Reading an Interface on an Acyl-CoA Transferase

The target is an acyl-CoA transferase from a Gammaproteobacteria bacterium, or perhaps one domain of it. Enzymes of this kind move acyl groups carried on coenzyme A.

Its site has two parts. One is a helical face running from I53 and Y56 through K60 and D64 to A67, K68 and A71. The other is an acidic stretch, D90 to D93, leading into a greasy loop of V94, P95, P96 and F97.

Target sequence: MKNMFSTSCCTTPEEIRALLERAEDAVPQPRREREKPSVALVLHGPEIDIFAIGNYAKYKDIVDLAAKLDAYGIIDVKMCLSTMRRRGLDDDDVPPFVELVPYGPDEIERLKREGYIYL

The binder is a 92-residue miniprotein.

Starting binder sequence: GIKTYTSDDVIVEIIDLNDDEVEVQVTLTPPDSFDKDGPLMVKAENYNRGFLRLDDNTVRFKVPKKLGSIDLRFTYLDADGEKHVTDMRVEL

Modelled complex:
């Protein structure tokens, strides 16, 4: 099953943490023989600052949880390059596991075409 | 089999996991040479994946053996809080 979460101008760090924790709790269950759930987290609002390396000390627990879930293939973290540029972040300002996409809304439409469902 | 690589404050251990994968463990040392609250970010050539943080100075992730050898780039904060970047090529 493929799911996505698209952030908005009002998405909070606590909402992102709650999403990540929910996805983590789903991993160790004996589901059917199917593949583990995959969640695409598309960041294209002010909350991209949570994943800025300069803010790491503040959001370490969220970023490390995202890194862990990415390593397990549970969550794909995607970030809008357009939003990064407007907020003064370059490629070296975000963790390497974060996939940079040209425009968040276009990525959301691509994910819909691939069968991802909004959470 | 463990292969060990060292550059600056970074120790990389390539740990044979199974026929298809190795585990890469990255350790910053000594403890006073880096900011414990800072990131330890590892970028692997053509293999963009997250990591498991074991503690303040250690991350671990799995890499397919078929990649052969890869370039790794490490980003962390030194003891003064300044960004430090170092590169290393490892055999898998």
């Amino acid at each position: 099953m493929k799911n996505m979460f698209s952030t908005s101008c009002c998405t909070t760090p606590e909402e992102i943490r709650a999403l990540l924790e929910r996805a983590e709790d789903a991993v160790p269950q004996p589901r059917r023989e199917r593949e583990k759930p995959s969640v695409a987290l598309v960041l294209h609002g002010p909350e991209i600052d949570i994943f800025a390396i300069g803010n790491y000390a503040k959001y370490k627990d969220i970023v490390d949880l995202a890194a862990k879930l990415d390593a397990y293939g549970i969550i794909d973290v995607k970030m809008c390059l357009s939003t990064m540029r407007r907020r003064g972040l370059d490629d070296d300002d975000v963790p390497p596991f974060v996939e940079l996409v040209p425009y968040g809304p276009d990525e959301i439409e691509r994910l819909k075409r691939e069968g991802y469902i909004y959470l | 089999g463990i292969k060990t690589y060292t550059s600056d404050d970074v120790i990389v251990e390539i740990i044979d996991l199974n026929d298809d994968e190795v585990e890469v463990q990255v350790t910053l040392t000594p403890p006073d040479s880096f900011d414990k609250d800072g990131p330890l970010m590892v970028k692997a050539e053509n293999y963009n994946r997250g990591f498991l943080r074991l503690d303040d100075n250690t991350v671990r992730f799995k890499v397919p053996k078929k990649l052969g050898s890869i370039d790794l780039r490490f980003t962390y904060l030194d003891a003064d809080g300044e960004k430090h970047v170092t590169d290393m090529r490892v055999e898998l």

In the starting model, binder P39 and M41 rest against the target's I53 and Y56, and M41 also reaches P95 and P96. Binder F51 sits against A67 and F97, while R53 pairs with D64. Every structure and every change in binding here is computed, not measured, and may be mistaken. All edits below are in the binder, and each variant is compared with the template, the best design so far.

Problem: What happens with M41I+L52Y+R53Y, three edits on neighbouring strands 4 and 5?

Solution: Predicted affinity falls sharply, and the template stays. In the template, M41 covers I53, Y56, P95 and P96 of the target, L52 lies on K68, and R53 hydrogen-bonds to Y56 and forms a salt bridge with D64. The variant has no reliable modelled pose, so its new contacts can't be read. One likely factor is that tyrosine at 53 has no positive charge to offer D64.

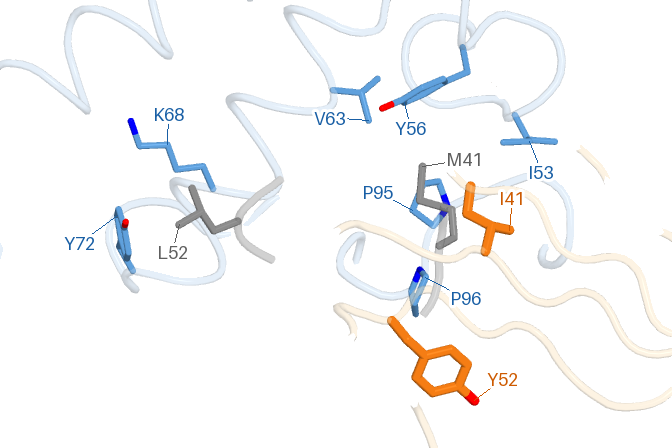
M41I and L52Y, with the old side chains gray, the new ones orange and target residues including I53, Y56, K68, P95 and P96 blue. Throughout, dashed lines are the polar contacts of just the one model drawn; the text counts only contacts that most of the models share.

Problem: Now take Q25R+G50P. What does a proline do in the loop at 50?

Solution: The predicted effect is strongly negative. Q25, on strand 3, has no steady contact with the target, whereas G50 makes a hydrogen bond to the target's D70 through its backbone. Again no dependable pose emerges. Perhaps the loop needs glycine's small size and flexibility, though Q25R could share the blame.

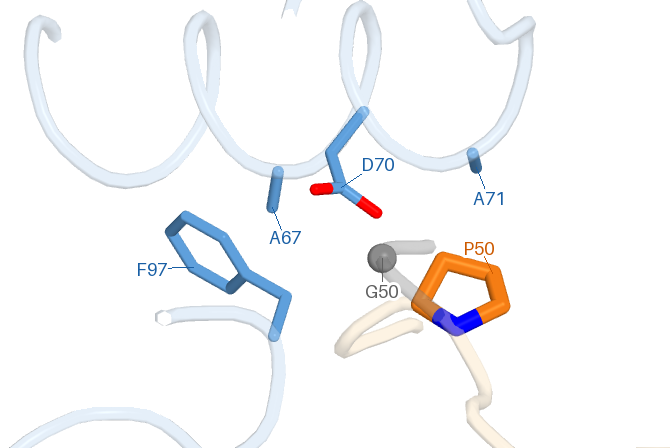
G50P beside the target's A67, D70, A71 and F97.

Problem: Suppose G50P comes with a different partner, T75I on strand 7. Does the result change?

Solution: No, predicted affinity again falls a long way. T75 has no steady target contact in this template, and G50 still supplies its backbone hydrogen bond to D70. The model can't place the variant with confidence. Two falls with different partners make G50P a suspect, but neither variant tests it alone.

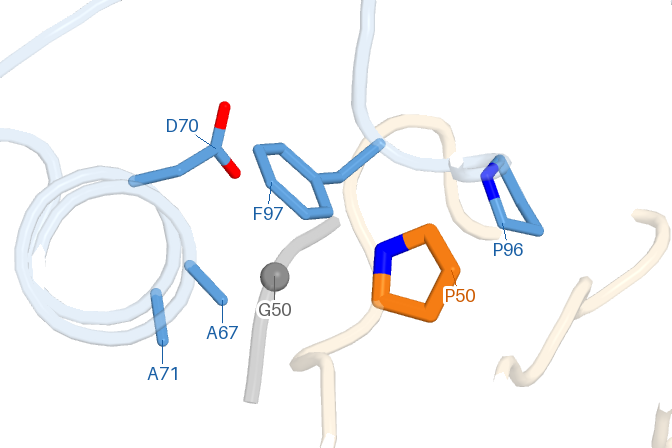
G50P, with the variant laid onto the earlier design's pose, near the target's D70, A71 and F97.

Problem: What if three adjacent loop residues change together, as N48L+R49L+G50V?

Solution: The predicted effect is negative, and large. N48 only brushes the target's P96 and F97, R49 lies against A71, and G50 bonds to D70 through its backbone. None of the replacements can be read in a trustworthy pose. Valine adds bulk where glycine has none, which may disturb the loop, but the three edits can't be separated.

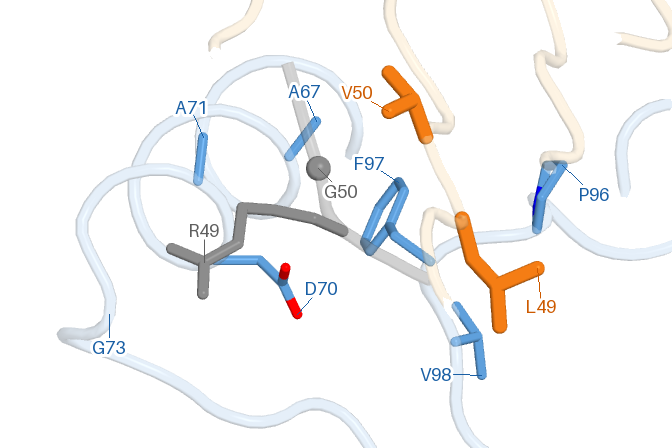
R49L and G50V, with the variant laid onto the earlier design's pose, near the target's D70, A71 and F97.

Problem: G50S+R53W+K83E touches a loop, strand 5 and strand 8. How does it fare?

Solution: Predicted affinity drops heavily. The template's R53 holds Y56 and D64 on the target, while K83 lies just within reach of D92. The variant yields no firm pose. A plausible contributor is K83E, which brings a negative charge towards an acidic part of the target.

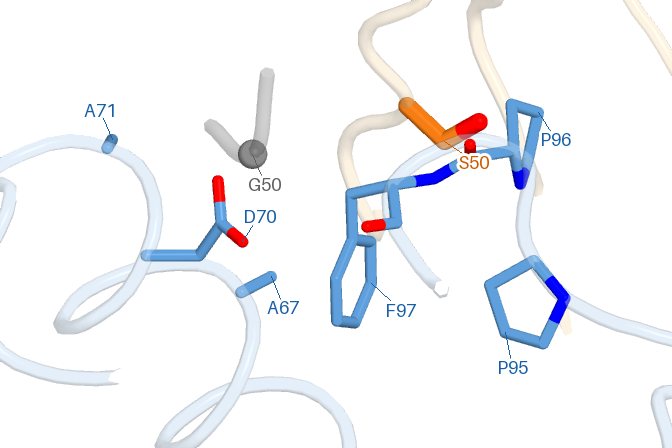
G50S, with the variant laid onto the earlier design's pose, near the target's A67, D70, A71 and F97.

Problem: Can more flexible greasy side chains serve in the loops, as in P39M+F51L?

Solution: The model says no, with a large fall in predicted affinity. P39 sits against the target's I53 and Y56. F51 packs on A67 and F97 and also shares backbone-to-backbone hydrogen bonds with A67 and K68. With no settled pose, the loss can't be traced, though leucine does lack the flat aromatic ring of phenylalanine.

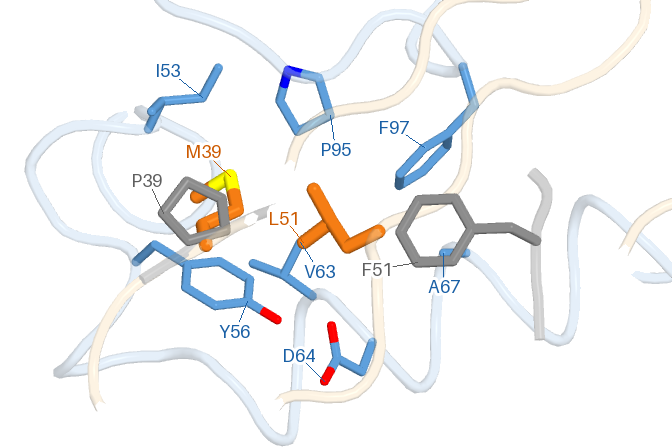
P39M and F51L, with the variant laid onto the earlier design's pose, near the target's I53, Y56, A67 and F97.

Problem: V42A+F51L+R53K keeps a positive charge at 53. Is that enough?

Solution: Not quite: predicted affinity falls, though less severely than in the variants so far. This time the pose is readable. K53 keeps the hydrogen bond to the target's Y56 and the salt bridge with D64, as its charge would suggest, but no longer packs on either residue. L51 only grazes A67 and K68, A42 loses a slight touch on P96, and M41 loses Y56. A new salt bridge from binder D37 to K60 doesn't make up the difference.

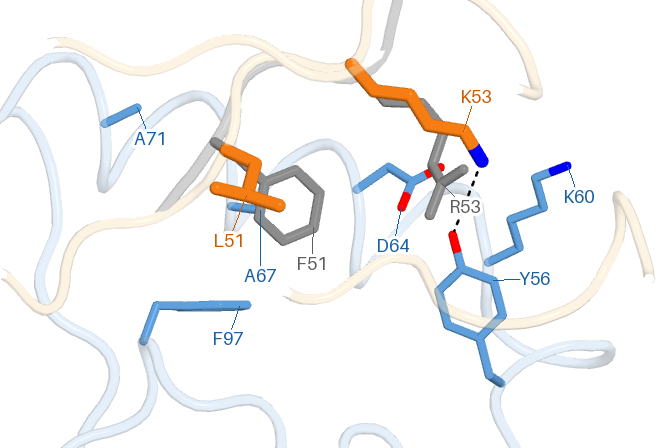
F51L and R53K near the target's Y56, K60, D64, A67 and F97.

Problem: What does M41F+A79P do, with one edit on strand 4 and one in a distant loop?

Solution: The predicted effect is positive and large, so this variant becomes the template. F41 keeps M41's contacts with I53, Y56, P95 and P96 and adds V94. Elsewhere, binder F51 reaches P96, T75 reaches D92 and L77 reaches I53. The broad aromatic ring probably suits this greasy patch. Position 79 touches nothing on the target before or after, so the contacts don't show what A79P contributes.

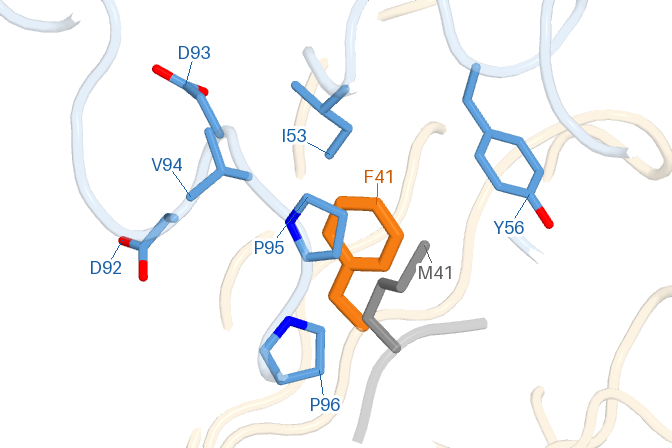
M41F near the target's I53, Y56, V94, P95 and P96.

Problem: With F41 and P79 in place, what follows from R73F+K83R?

Solution: Predicted affinity falls. R73, on strand 7, lightly touches the target's D92, and F73 doesn't. K83 has salt bridges with D90 and D93 and packs on I53; R83 keeps only the D93 bridge, while its side chain gains a hydrogen bond to the backbone of D92. Contacts made by F41, F51 and T75 also thin out. Losing a positive charge at 73, beside acidic residues, may matter.

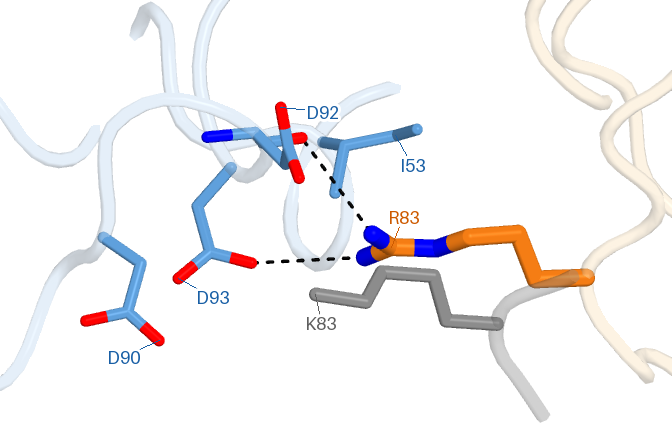
K83R near the target's I53, D90, D92 and D93.

Problem: Next comes E21Y+F51Y+T75I. Do these three help together?

Solution: Yes, the predicted effect is positive, and the template now carries Y21, Y51 and I75 as well. Y51 gives up the backbone bond and packing at A67 but stays on P96 and F97. I75 keeps the contacts T75 had with I53 and D92. The side chain of binder K43 gains a hydrogen bond to the backbone of V94, while V85 leaves D92. E21Y also removes a negative charge near the target's E33, a likely relief, but the gain can't be divided among the edits.

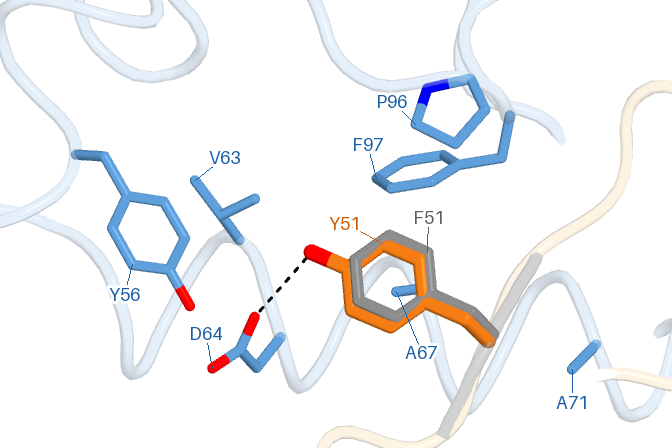
F51Y near the target's Y56, A67, P96 and F97.

Problem: Does methionine still serve at 41 in this improved setting, as L28F+F41M?

Solution: Predicted affinity falls steeply. M41 still covers I53, V94, P95 and P96 and picks up D92, but loses Y56 and D93. Binder R53 also stops packing on D64. The smaller, non-aromatic side chain may cover the patch less well, yet these modest changes don't fully explain so large a drop. L28 has no steady target contact in either form.

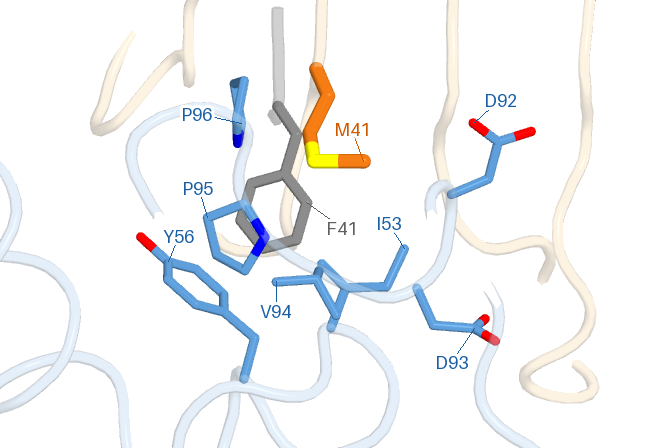
F41M near the target's I53, Y56, D92, V94, P95 and P96.

Problem: What becomes of the strand 7 and 8 edge with L77W+K83P?

Solution: The predicted effect is strongly negative. W77 still packs on the target's I53, but P83 loses the salt bridges with D90 and D93, as an uncharged residue must. The whole binder shifts: F41 leaves I53, Y56 and V94 for A67 and F97. Which edit drives the shift is unclear.

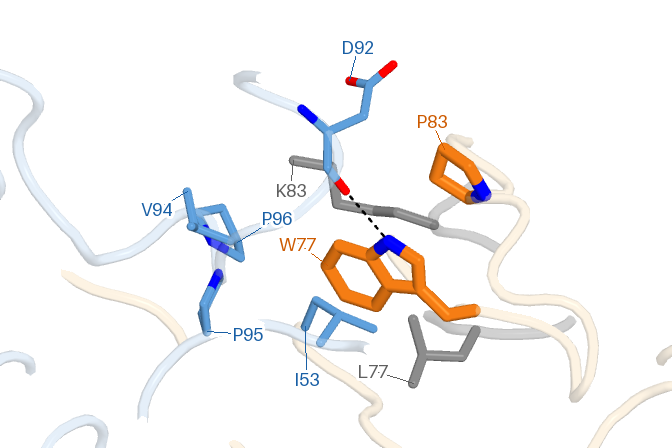
L77W and K83P, with the old binder laid onto the new pose, near the target's I53, D92, V94 and P96.

Problem: L77Q+K83E changes the same two positions to other residues. What is the outcome?

Solution: Predicted affinity falls far again. The template has L77 on I53 and K83 bridged to D90 and D93. No credible pose remains for the variant. Glutamate would set negative charge against negative charge, a probable cause, while the part played by L77Q stays open.

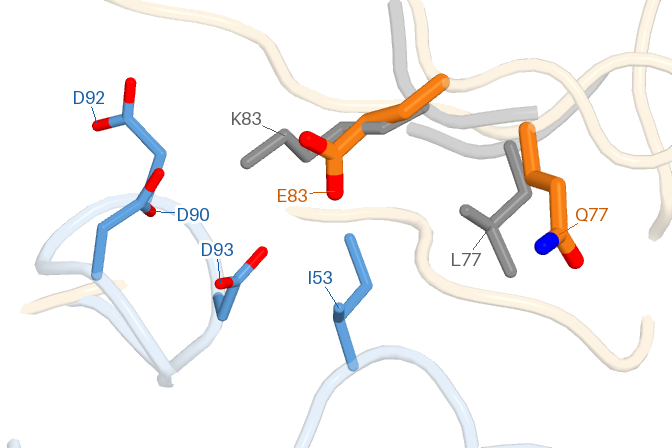
L77Q and K83E, with the variant laid onto the earlier design's pose, near the target's I53, D90, D92 and D93.

Problem: Y21L+R49Q+L77N edits strand 3, a loop and strand 7. Which way does it go?

Solution: Down, and by a large margin in predicted affinity. Of the three, only L77 has a steady contact in the template, against the target's I53. The variant can't be placed reliably. Polar asparagine is a poor match for greasy isoleucine, which may be part of the answer.

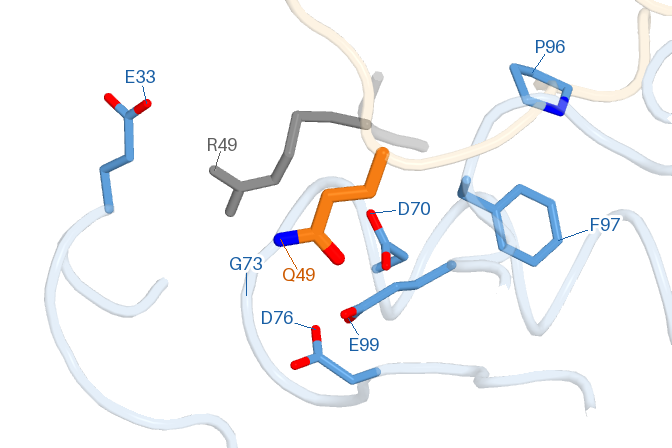
R49Q, with the variant laid onto the earlier design's pose, near the target's D70, P96 and F97.

Problem: Can bulkier or greasier residues replace the central ones, as F41L+K43W+R53I?

Solution: The predicted effect is negative and large. F41 spans I53, Y56 and D93 to P96; the side chain of K43 hydrogen-bonds to the backbone of D91 and V94; R53 holds Y56 and packs on D64. The variant gives no stable reading of what replaces them. Isoleucine at 53 can't supply arginine's charge or hydrogen bonding, a likely part of the loss.

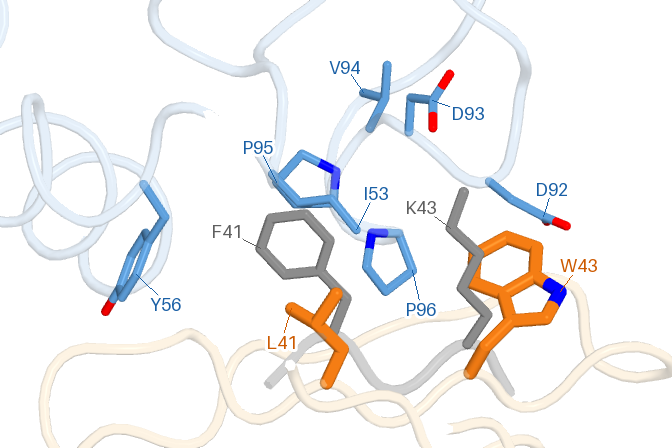
F41L and K43W near the target's I53, Y56, D93, V94, P95 and P96.

Problem: Finally, what does P39L+G50Y do to the two loops?

Solution: Predicted affinity falls greatly, and the template stands. P39 packs on the target's I53 and Y56, while G50 now merely skims A71. No sound pose is found. A large tyrosine may not fit where glycine sits, but P39L may be just as much at fault.

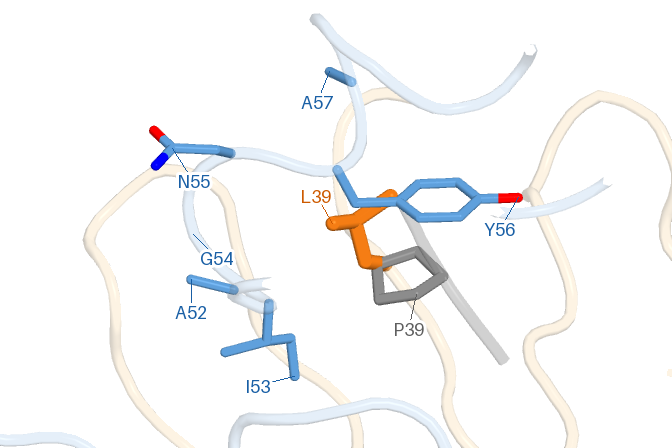
P39L, with the variant laid onto the earlier design's pose, near the target's I53, Y56 and A57.

The best design is therefore the template from E21Y+F51Y+T75I, which also carries M41F+A79P. Its predicted affinity is far above that of the starting binder.

Final binder sequence: GIKTYTSDDVIVEIIDLNDDYVEVQVTLTPPDSFDKDGPLFVKAENYNRGYLRLDDNTVRFKVPKKLGSIDLRFIYLDPDGEKHVTDMRVEL

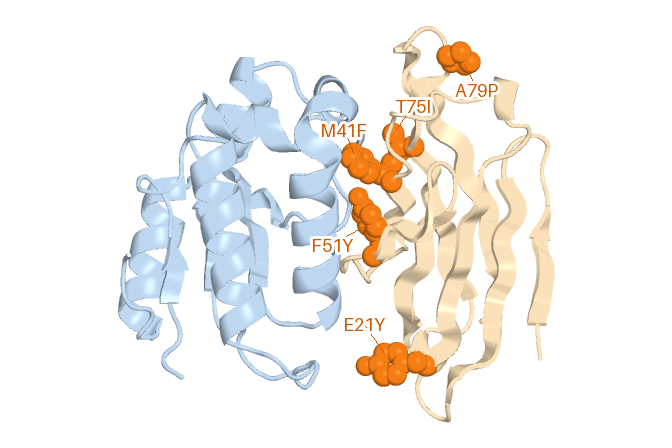
The whole final complex, with the target pale blue, the binder pale orange and the side chains that differ from the start shown as orange spheres.

What, then, does this target want from a binder? The predictions favor a broad aromatic at 41, set against I53, Y56 and the V94 to P96 loop; isoleucine, leucine and methionine all fare worse there, though always alongside other edits. They favor an aromatic at 51, near P96 and F97, where leucine twice accompanies a fall. Arginine suits 53, facing Y56 and D64: lysine keeps the charge but less of the contact, and uncharged residues coincide with larger losses.

Against the acidic stretch, positive side chains look best: lysine at 83 and 43, and arginine at 73. Avoid glutamate at 83 above all; arginine and proline there also appear in weaker variants. Keep a greasy leucine at 77 on I53, with isoleucine at 75 a reasonable companion. In the loops, keep proline at 39 and glycine at 50, since every replacement tried at either comes with a large predicted fall. Because nearly every lesson rests on edits made together, single changes would be the fairest next test.